# Design review: a minibinder against a bacterial RNA-directed DNA polymerase

The target is an RNA-directed DNA polymerase from Gammaproteobacteria, or possibly one domain of it. Its site combines a helical surface, where hydrophobic side chains lie beside acidic ones, with a basic region near the N-terminus.

Target sequence: MCTLNERFYRLFNLAKRHDGFRHIESPYPKLKYIQRWINDNILSALPVHNNVFSYLQGKSHISNAKMHIGCKQMLKLDLVNFFGHISISQVEKVFIDCGYTEDLSNKLAKICTYYDHLPQGAPTSPALSNIIFYDLDCVFYDISQSNGLTYTRYADDLFFSGDNITKDVIDDIFSYLKDHGFSINDDKSRLVKDNQRKVVTGLVVQSDAIRVPKKMRRKFRKDSYYLIKNGYDNLGNERLFELLEVDELIGIGSYIKKVEPQNTYVSEALCELNKVKKSLMASASTT

Starting binder, 92 residues: MGIEGKLQSMLWYLRMYQNQSMKALKNFLKGILKKVDKMIEEVEDDEELYKELIELKNLVEDAINNAKDRKEFQKKLKKVMKQLEKIIEMLQ

A model of the two together, with the target as the first chain:
Amino acid sequence: MCTLNERFYRLFNLAKRHDGFRHIESPYPKLKYIQRWINDNILSALPVHNNVFSYLQGKSHISNAKMHIGCKQMLKLDLVNFFGHISISQVEKVFIDCGYTEDLSNKLAKICTYYDHLPQGAPTSPALSNIIFYDLDCVFYDISQSNGLTYTRYADDLFFSGDNITKDVIDDIFSYLKDHGFSINDDKSRLVKDNQRKVVTGLVVQSDAIRVPKKMRRKFRKDSYYLIKNGYDNLGNERLFELLEVDELIGIGSYIKKVEPQNTYVSEALCELNKVKKSLMASASTT
Amino acid sequence: MGIEGKLQSMLWYLRMYQNQSMKALKNFLKGILKKVDKMIEEVEDDEELYKELIELKNLVEDAINNAKDRKEFQKKLKKVMKQLEKIIEMLQ
């Protein structure tokens, strides 16, 4: 098992939404079961930094974005090949620090890695990335606290926000990342200045709130208005697929309400969409 | 709503409305096919889920395109519902 990676992993590429491919290193079911056991019974008890918001129960991309409300500037860093830069030696150290023997720690590390790195398909890779990045998270938190900044991390995305992010702070952050073997994707990383639009994990960060992207609100308003206006007059059993569309739209509206609880249009539209749903269900049942 | 929730919704409506006309149910299955295609495009890091969604797609297409009468259509529709149940169980 530990020496026969090709027997226990399959490789494939998934097309990305915009361009390129995501390279997947997926364990076969027997190995995946063992990795899930390790994740649930060993890794779940290990510490992760408080300002990490990914791969954690009770945290989300919404709570991540909320941390950055009111900032004037934001540094966004995207790490190149995040899992691929986490070595088998670093994974082994996690298990040694748990108190396992060197021999067992080496075997556990081989079970959790593809060749010499964290694989993009193993159930253990998300948790191990958070555990292994802990020391850097502490450094970035301390740098941020010393400079009046807020630090968060969401998987391989780092966020620093505040009133003024100096070149010296940026250079320190880059030095620590480089010294720990990580590279920054210059094309996806940027300093967002005053009066520029601030986006964190797909959400717009404003002076007093977060919002979903404008396109999402506009599409929801358009689609909900259409169904609310026309749903009672134009819907019959030949349009049963509209139940799926109504459910999806209710889901989108519920998400927008979770991000923007004060959005009265969304709250009212959800109420009306539920009435449309009940009407569709009653109509379909009588025929 | 995640993949599991969408699949549960599909199954629930199929169970509720399985006695509707073939025309109405085929239109519903075409809607399901669109959503399944999107799910297949969006699957990350889970080849077993990908495989089972492809099978679901094939069963839905078969029910839409290849039933000669109502009896045969109902058999194919039950296969679609069984595959939905299988995938939902995997995700729990």

All structures and outcomes here are computed predictions, with no experiment to confirm them. Each variant is made from the best design so far and compared with it, and changes always name binder residues.

## 1. K6R/Q20N

K6 in helix 1 grazes target E248. Q20, in the following loop, rests on target L240 and hydrogen-bonds to N237 and the A284 backbone. Where K6R/Q20N is made, predicted affinity climbs, and both changes are carried forward.

R6 lies against target E248, while N20 only brushes L240, A284 and T287. Arginine's longer reach toward the acidic surface may explain the gain, but neither change is isolated.

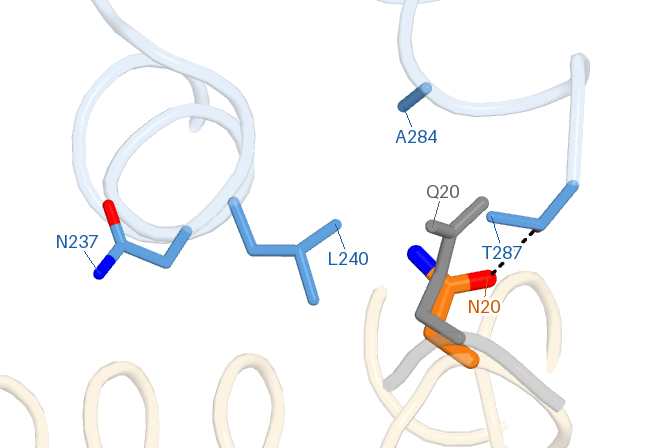
Q20N with target N237, L240, A284 and T287, showing the old side chain in gray, the new one in orange and target residues in blue. Only one of the repeated predictions is pictured each time, with dashes for its possible hydrogen bonds; the description keeps to bonds found in a majority of the models.

## 2. K51E

K51 in helix 3 sits near the like charge of target R10. With K51E, the modelled complex seems just as tightly bound, so K51 stays. E51 forms a salt bridge with R10, but the pairing may only repay the cost of shedding water.

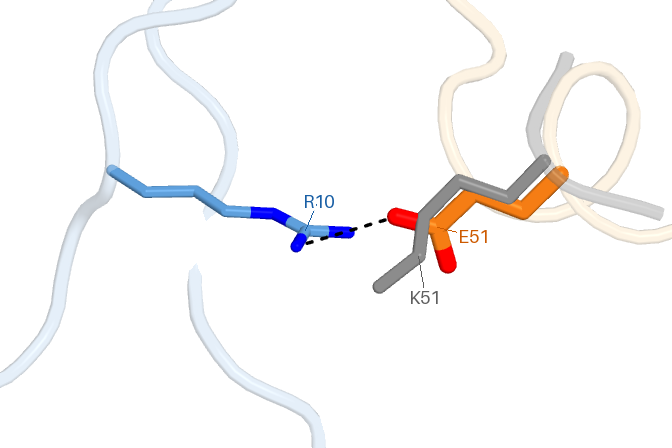
K51E beside target R10.

## 3. A24E/E48D/N58K

A24 in helix 2 contacts target N237. In helix 3, E48 pairs with target K32, and N58 has no consistent partner. Once these changes are made, binding is expected to increase, and this becomes the best design so far.

E24 keeps target N237, reaches L240 and forms a salt bridge with R239. D48 retains the K32 pairing, and K58 remains unengaged. The new contacts suggest E24 as a cause, although it is not tested alone.

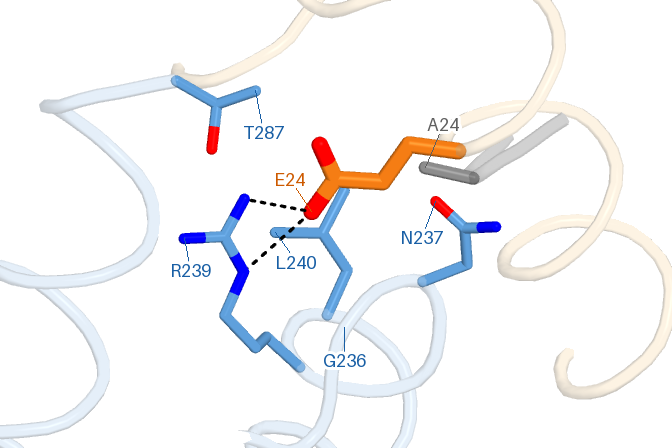
A24E with target G236, N237, R239, L240 and T287.

## 4. I32V

I32 in helix 2 lightly contacts target L244. Predicted binding after I32V is reduced, and I32 stays. Valine still grazes L244, but binder S9 and K35 lose their packing against target D247 and F241, respectively. The missing methyl group may help position the binder's helices.

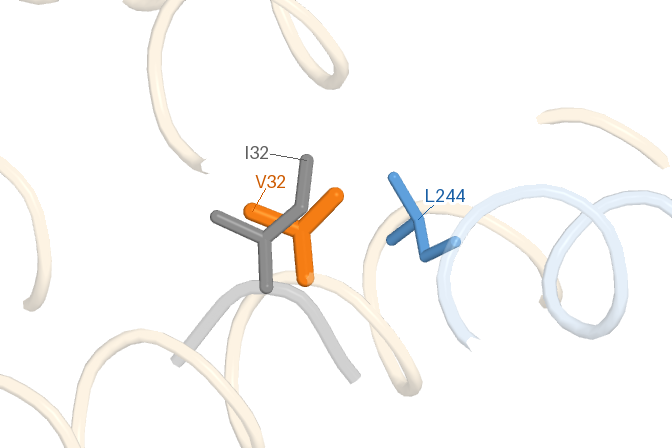
I32V beside target L244.

## 5. M1E/Y13I/E44K

The N-terminal M1 lies against target D247, E248 and G251. Y13 in helix 1 covers target L243, L244 and M281 and hydrogen-bonds to D247. Loop residue E44 skims target L14 and R22. The thing to know about this variant is that it leaves the predicted interaction about as strong, and it is not kept.

E1 and K44 make only glancing contacts. I13 loses the hydrogen bond but meets target L240, L243 and L244, while binder W12 gains target L243, D247 and K277. This repacking may offset the losses.

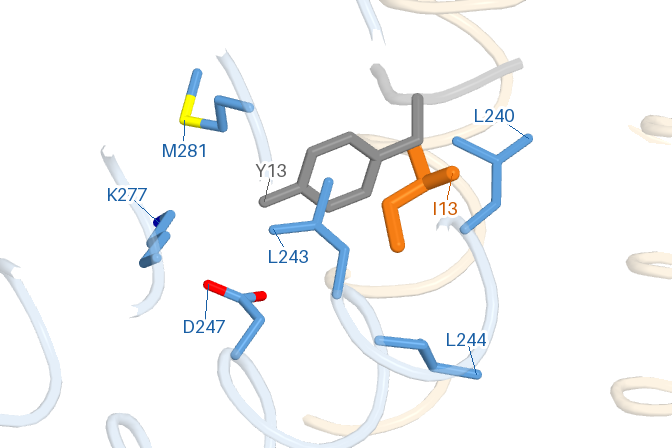
Y13I among target L240, L243, L244, D247, K277 and M281.

## 6. Y17W

Y17 in helix 1 sits among target L240, L243, A284 and S285, hydrogen-bonded to the M281 backbone. Where Y17W is made, predicted affinity falls steeply, and tyrosine stays.

The hydrogen bond moves to the target's A284 backbone, and binder R6, S9 and Y13 all lose packing contacts. The larger ring probably disturbs how the whole helix sits.

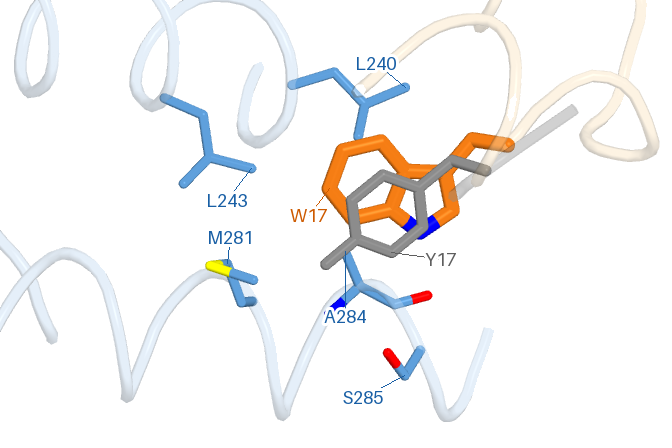
Y17W among target L240, L243, M281, A284 and S285.

## 7. R6N/E47Q

R6 rests against target E248, while E47 in helix 3 pairs with target R10 and hydrogen-bonds to S26. With R6N/E47Q, the modelled complex seems more loosely bound, and neither change is kept.

N6 scarcely reaches E248, and Q47 trades its polar partners for target F12. Each change removes a charge that complements the target, so either could be responsible.

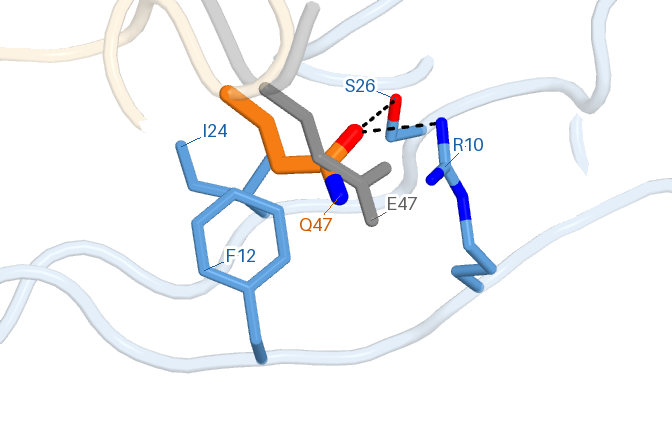
E47Q with target R10, F12, I24 and S26.

## 8. W12F

W12 in helix 1 makes marginal contact with target M281. Once W12F is made, binding is expected to increase, and the change is carried forward. Binder F12 settles against M281, suggesting that the smaller ring fits the methionine more readily.

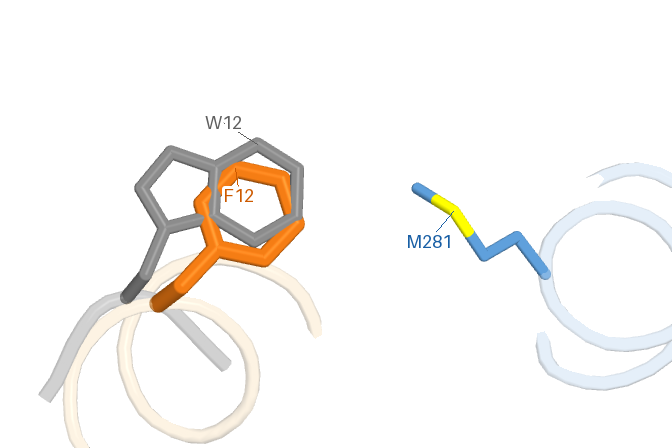
W12F beside target M281.

## 9. K23M/F28A/E42D

In helix 2, K23 contacts target N237, F28 covers target L240, F241 and L244, and E42 skims target R17. Predicted binding after K23M/F28A/E42D is sharply reduced, and the variant is dropped.

M23 still meets N237, D42 has no lasting contact, and A28 reaches only L240. Uncovering the hydrophobic patch is a plausible cause, though the changes are not separated.

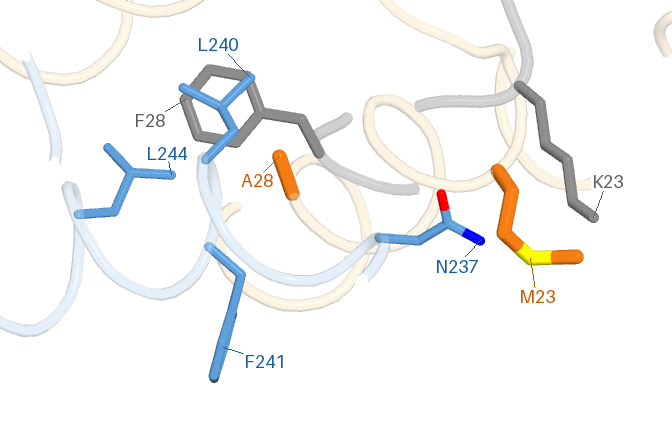
F28A and K23M with target N237, L240, F241 and L244.

## 10. S9R/N20A/Y50R

S9 in helix 1 hydrogen-bonds to target D247, as N20 now does to the target's A284 backbone. Y50 in helix 3 lies on target F12 and L14. The thing to know about this combination is that it greatly weakens the predicted interaction, so it is not kept.

R9 pairs with D247 and touches target L244, but A20 and R50 disengage, and binder M1 and R6 lose packing. The salt bridge apparently cannot cover these losses, and R50 may suit the basic region poorly.

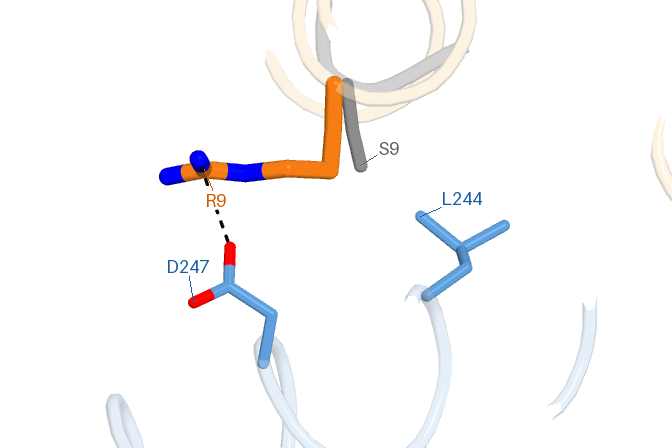
S9R with target L244 and D247, the old binder laid onto the new pose.

## 11. N20P

Loop residue N20 donates a hydrogen bond to the target's A284 backbone. Where N20P is made, predicted affinity drops heavily, and asparagine stays.

Proline cannot donate that bond and finds no stable contact. Binder Y13, M16 and Y17 also lose hydrophobic contacts, so its rigid ring may distort the end of helix 1.

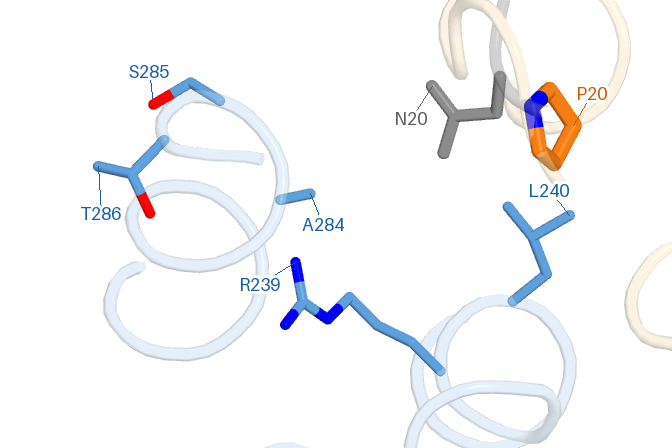
N20P with target R239, L240, A284, S285 and T286.

## 12. N19Q/N20R/Y50W

Loop residue N19 has no regular partner, N20 bonds to target A284, and Y50 covers target F12 and L14. With N19Q/N20R/Y50W, the modelled complex seems more loosely bound, and the variant is set aside.

Q19 stays unengaged and R20 keeps the backbone bond, but W50 contacts only L14. Binder E24 also loses its salt bridge to target R239. Either a poorer ring fit or an added positive charge near R239 could contribute.

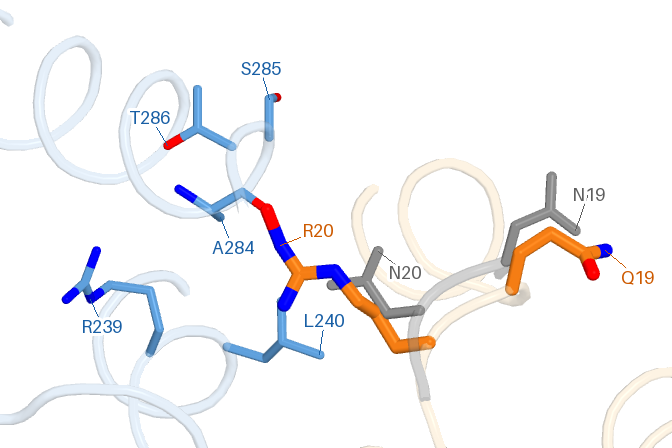
N20R and N19Q with target R239, L240, A284, S285 and T286.

## 13. M10E/Y17R

M10 in helix 1 touches target L244, and Y17 nestles among target L240, L243, M281, A284 and S285. Once M10E/Y17R is made, binding is expected to decrease greatly, and neither change is kept.

The variant cannot be placed reliably on the target, so contacts offer no explanation. Burying charges against this hydrophobic surface is probably costly.

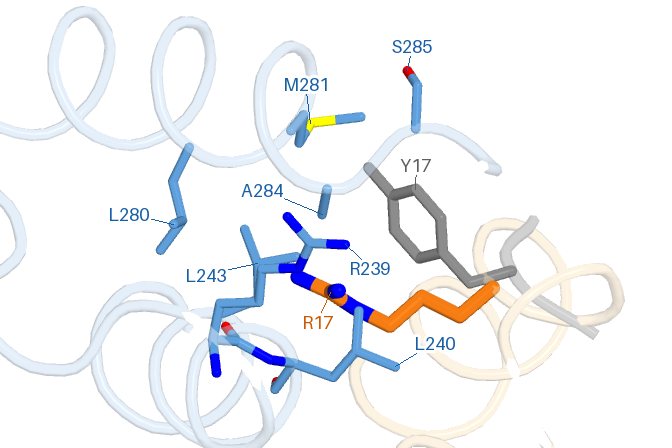
Y17R laid onto the earlier design's pose, with target residues including L240, L243, M281 and A284.

## 14. E24Y

E24 contacts target N237 and L240 and pairs with R239. Predicted binding after E24Y is reduced, and glutamate stays.

Y24 keeps N237 and L240 and adds target T287, but the salt bridge disappears, as does binder N20's hydrogen bond. A negative charge seems more useful here than aromatic bulk.

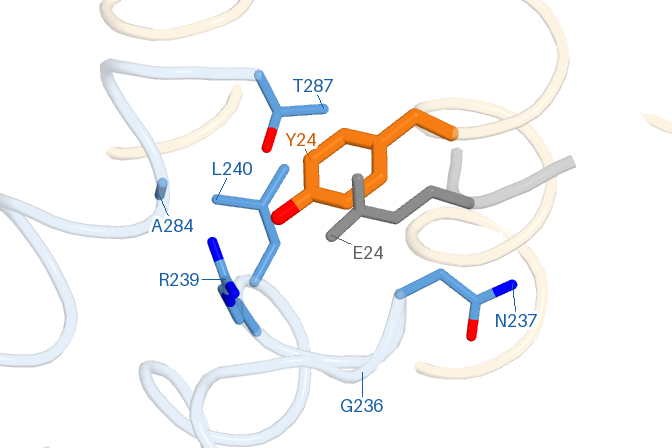
E24Y with target G236, N237, R239, L240, A284 and T287.

## 15. Y13M/E41W

Y13 spans target L243, L244 and M281 and bonds to D247, while E41 in helix 2 grazes target A15. The thing to know about Y13M/E41W is that it severely weakens the predicted interaction, and it is discarded.

No dependable bound arrangement emerges, leaving the cause uncertain. Losing the tyrosine hydroxyl is an incomplete explanation, since isoleucine is tolerated in variant 5, albeit with binder W12 present.

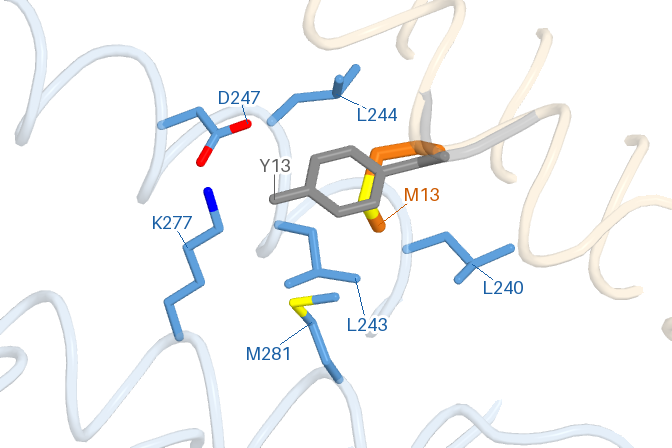
Y13M laid onto the earlier design's pose, with target residues including L243, L244, D247 and M281.

## 16. D45A

Loop residue D45 pairs with target R22 and touches I24. With D45A, the modelled complex seems just as tightly bound, so D45 stays.

A45 only skims target L14, I24, Q120 and G121. Binder E41 gains a salt bridge with target R17, which may compensate.

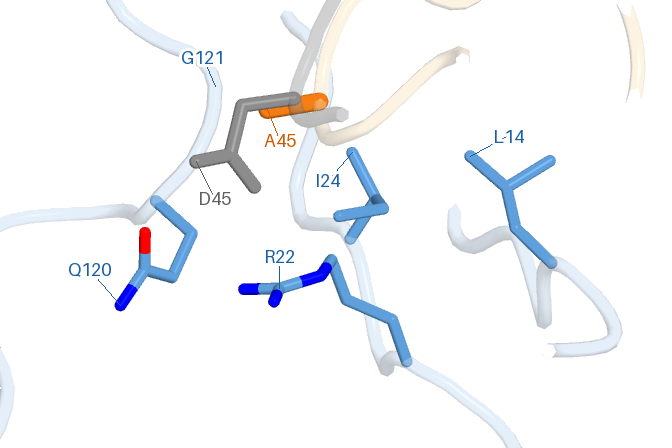
D45A with target L14, R22, I24, Q120 and G121.

## 17. S9R/M10F/E24Y

Binder S9, M10 and E24 engage target D247, L244 and R239, respectively. With all three changed, binding is expected to decrease greatly, and the variant is dropped.

R9 pairs with D247 but approaches the like charge of target K277. F10 keeps L244, Y24 loses R239, and binder M1 and R6 lose packing. The decline exceeds that of E24Y alone, suggesting an added cost from bulkier side chains on helix 1.

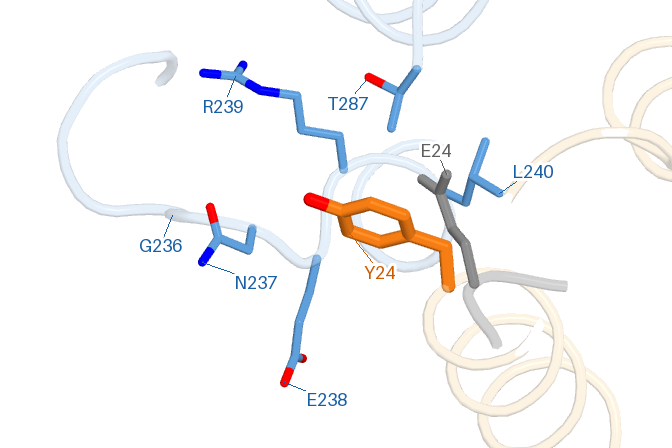
E24Y with target G236, N237, E238, R239, L240 and T287.

## The resulting design

The best design overall is variant 8, carrying K6R/W12F/Q20N/A24E/E48D/N58K. It is predicted to bind far better than the start, with a confidently modelled interface.

Final sequence: MGIEGRLQSMLFYLRMYQNNSMKELKNFLKGILKKVDKMIEEVEDDEDLYKELIELKKLVEDAINNAKDRKEFQKKLKKVMKQLEKIIEMLQ

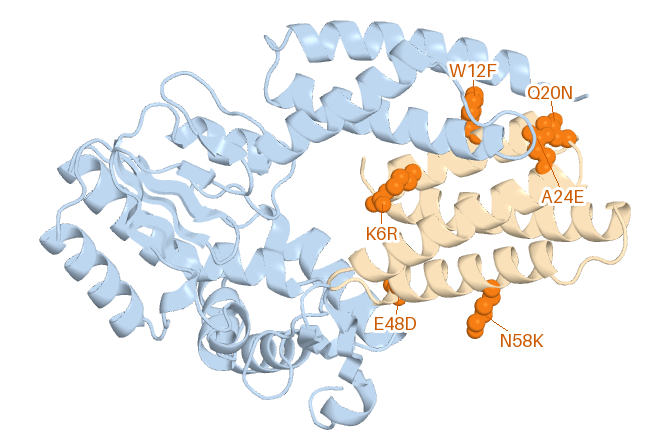
The final complex, with the target pale blue, the binder pale orange and side chains that differ from the start as orange spheres.

## What this target wants from a binder

The predictions favor hydrophobic cover over target L240, F241, L243, L244 and M281, supplied by binder M10, F12, Y13, M16, Y17 and F28. Size matters: phenylalanine at 12 and tyrosine at 17 both outperform tryptophan, and isoleucine at 32 outperforms valine.

Around that core, the favored design places a small hydrogen-bond donor, S9, at target D247 and another, N20, at the target's A284 backbone. Binder R6 and K35 face target E248, and binder E24 pairs with target R239. In the basic region, binder E47 and D48 supply negative charge, while Y50 covers target F12 and L14. Adding a salt bridge at binder position 51 or removing one at 45 makes little predicted difference.

The predictions argue against proline at binder position 20 and tyrosine at 24. Less directly, because these come only in combination, they also disfavor arginine at 9, charges at 10 and 17, and trimming the ring at 28.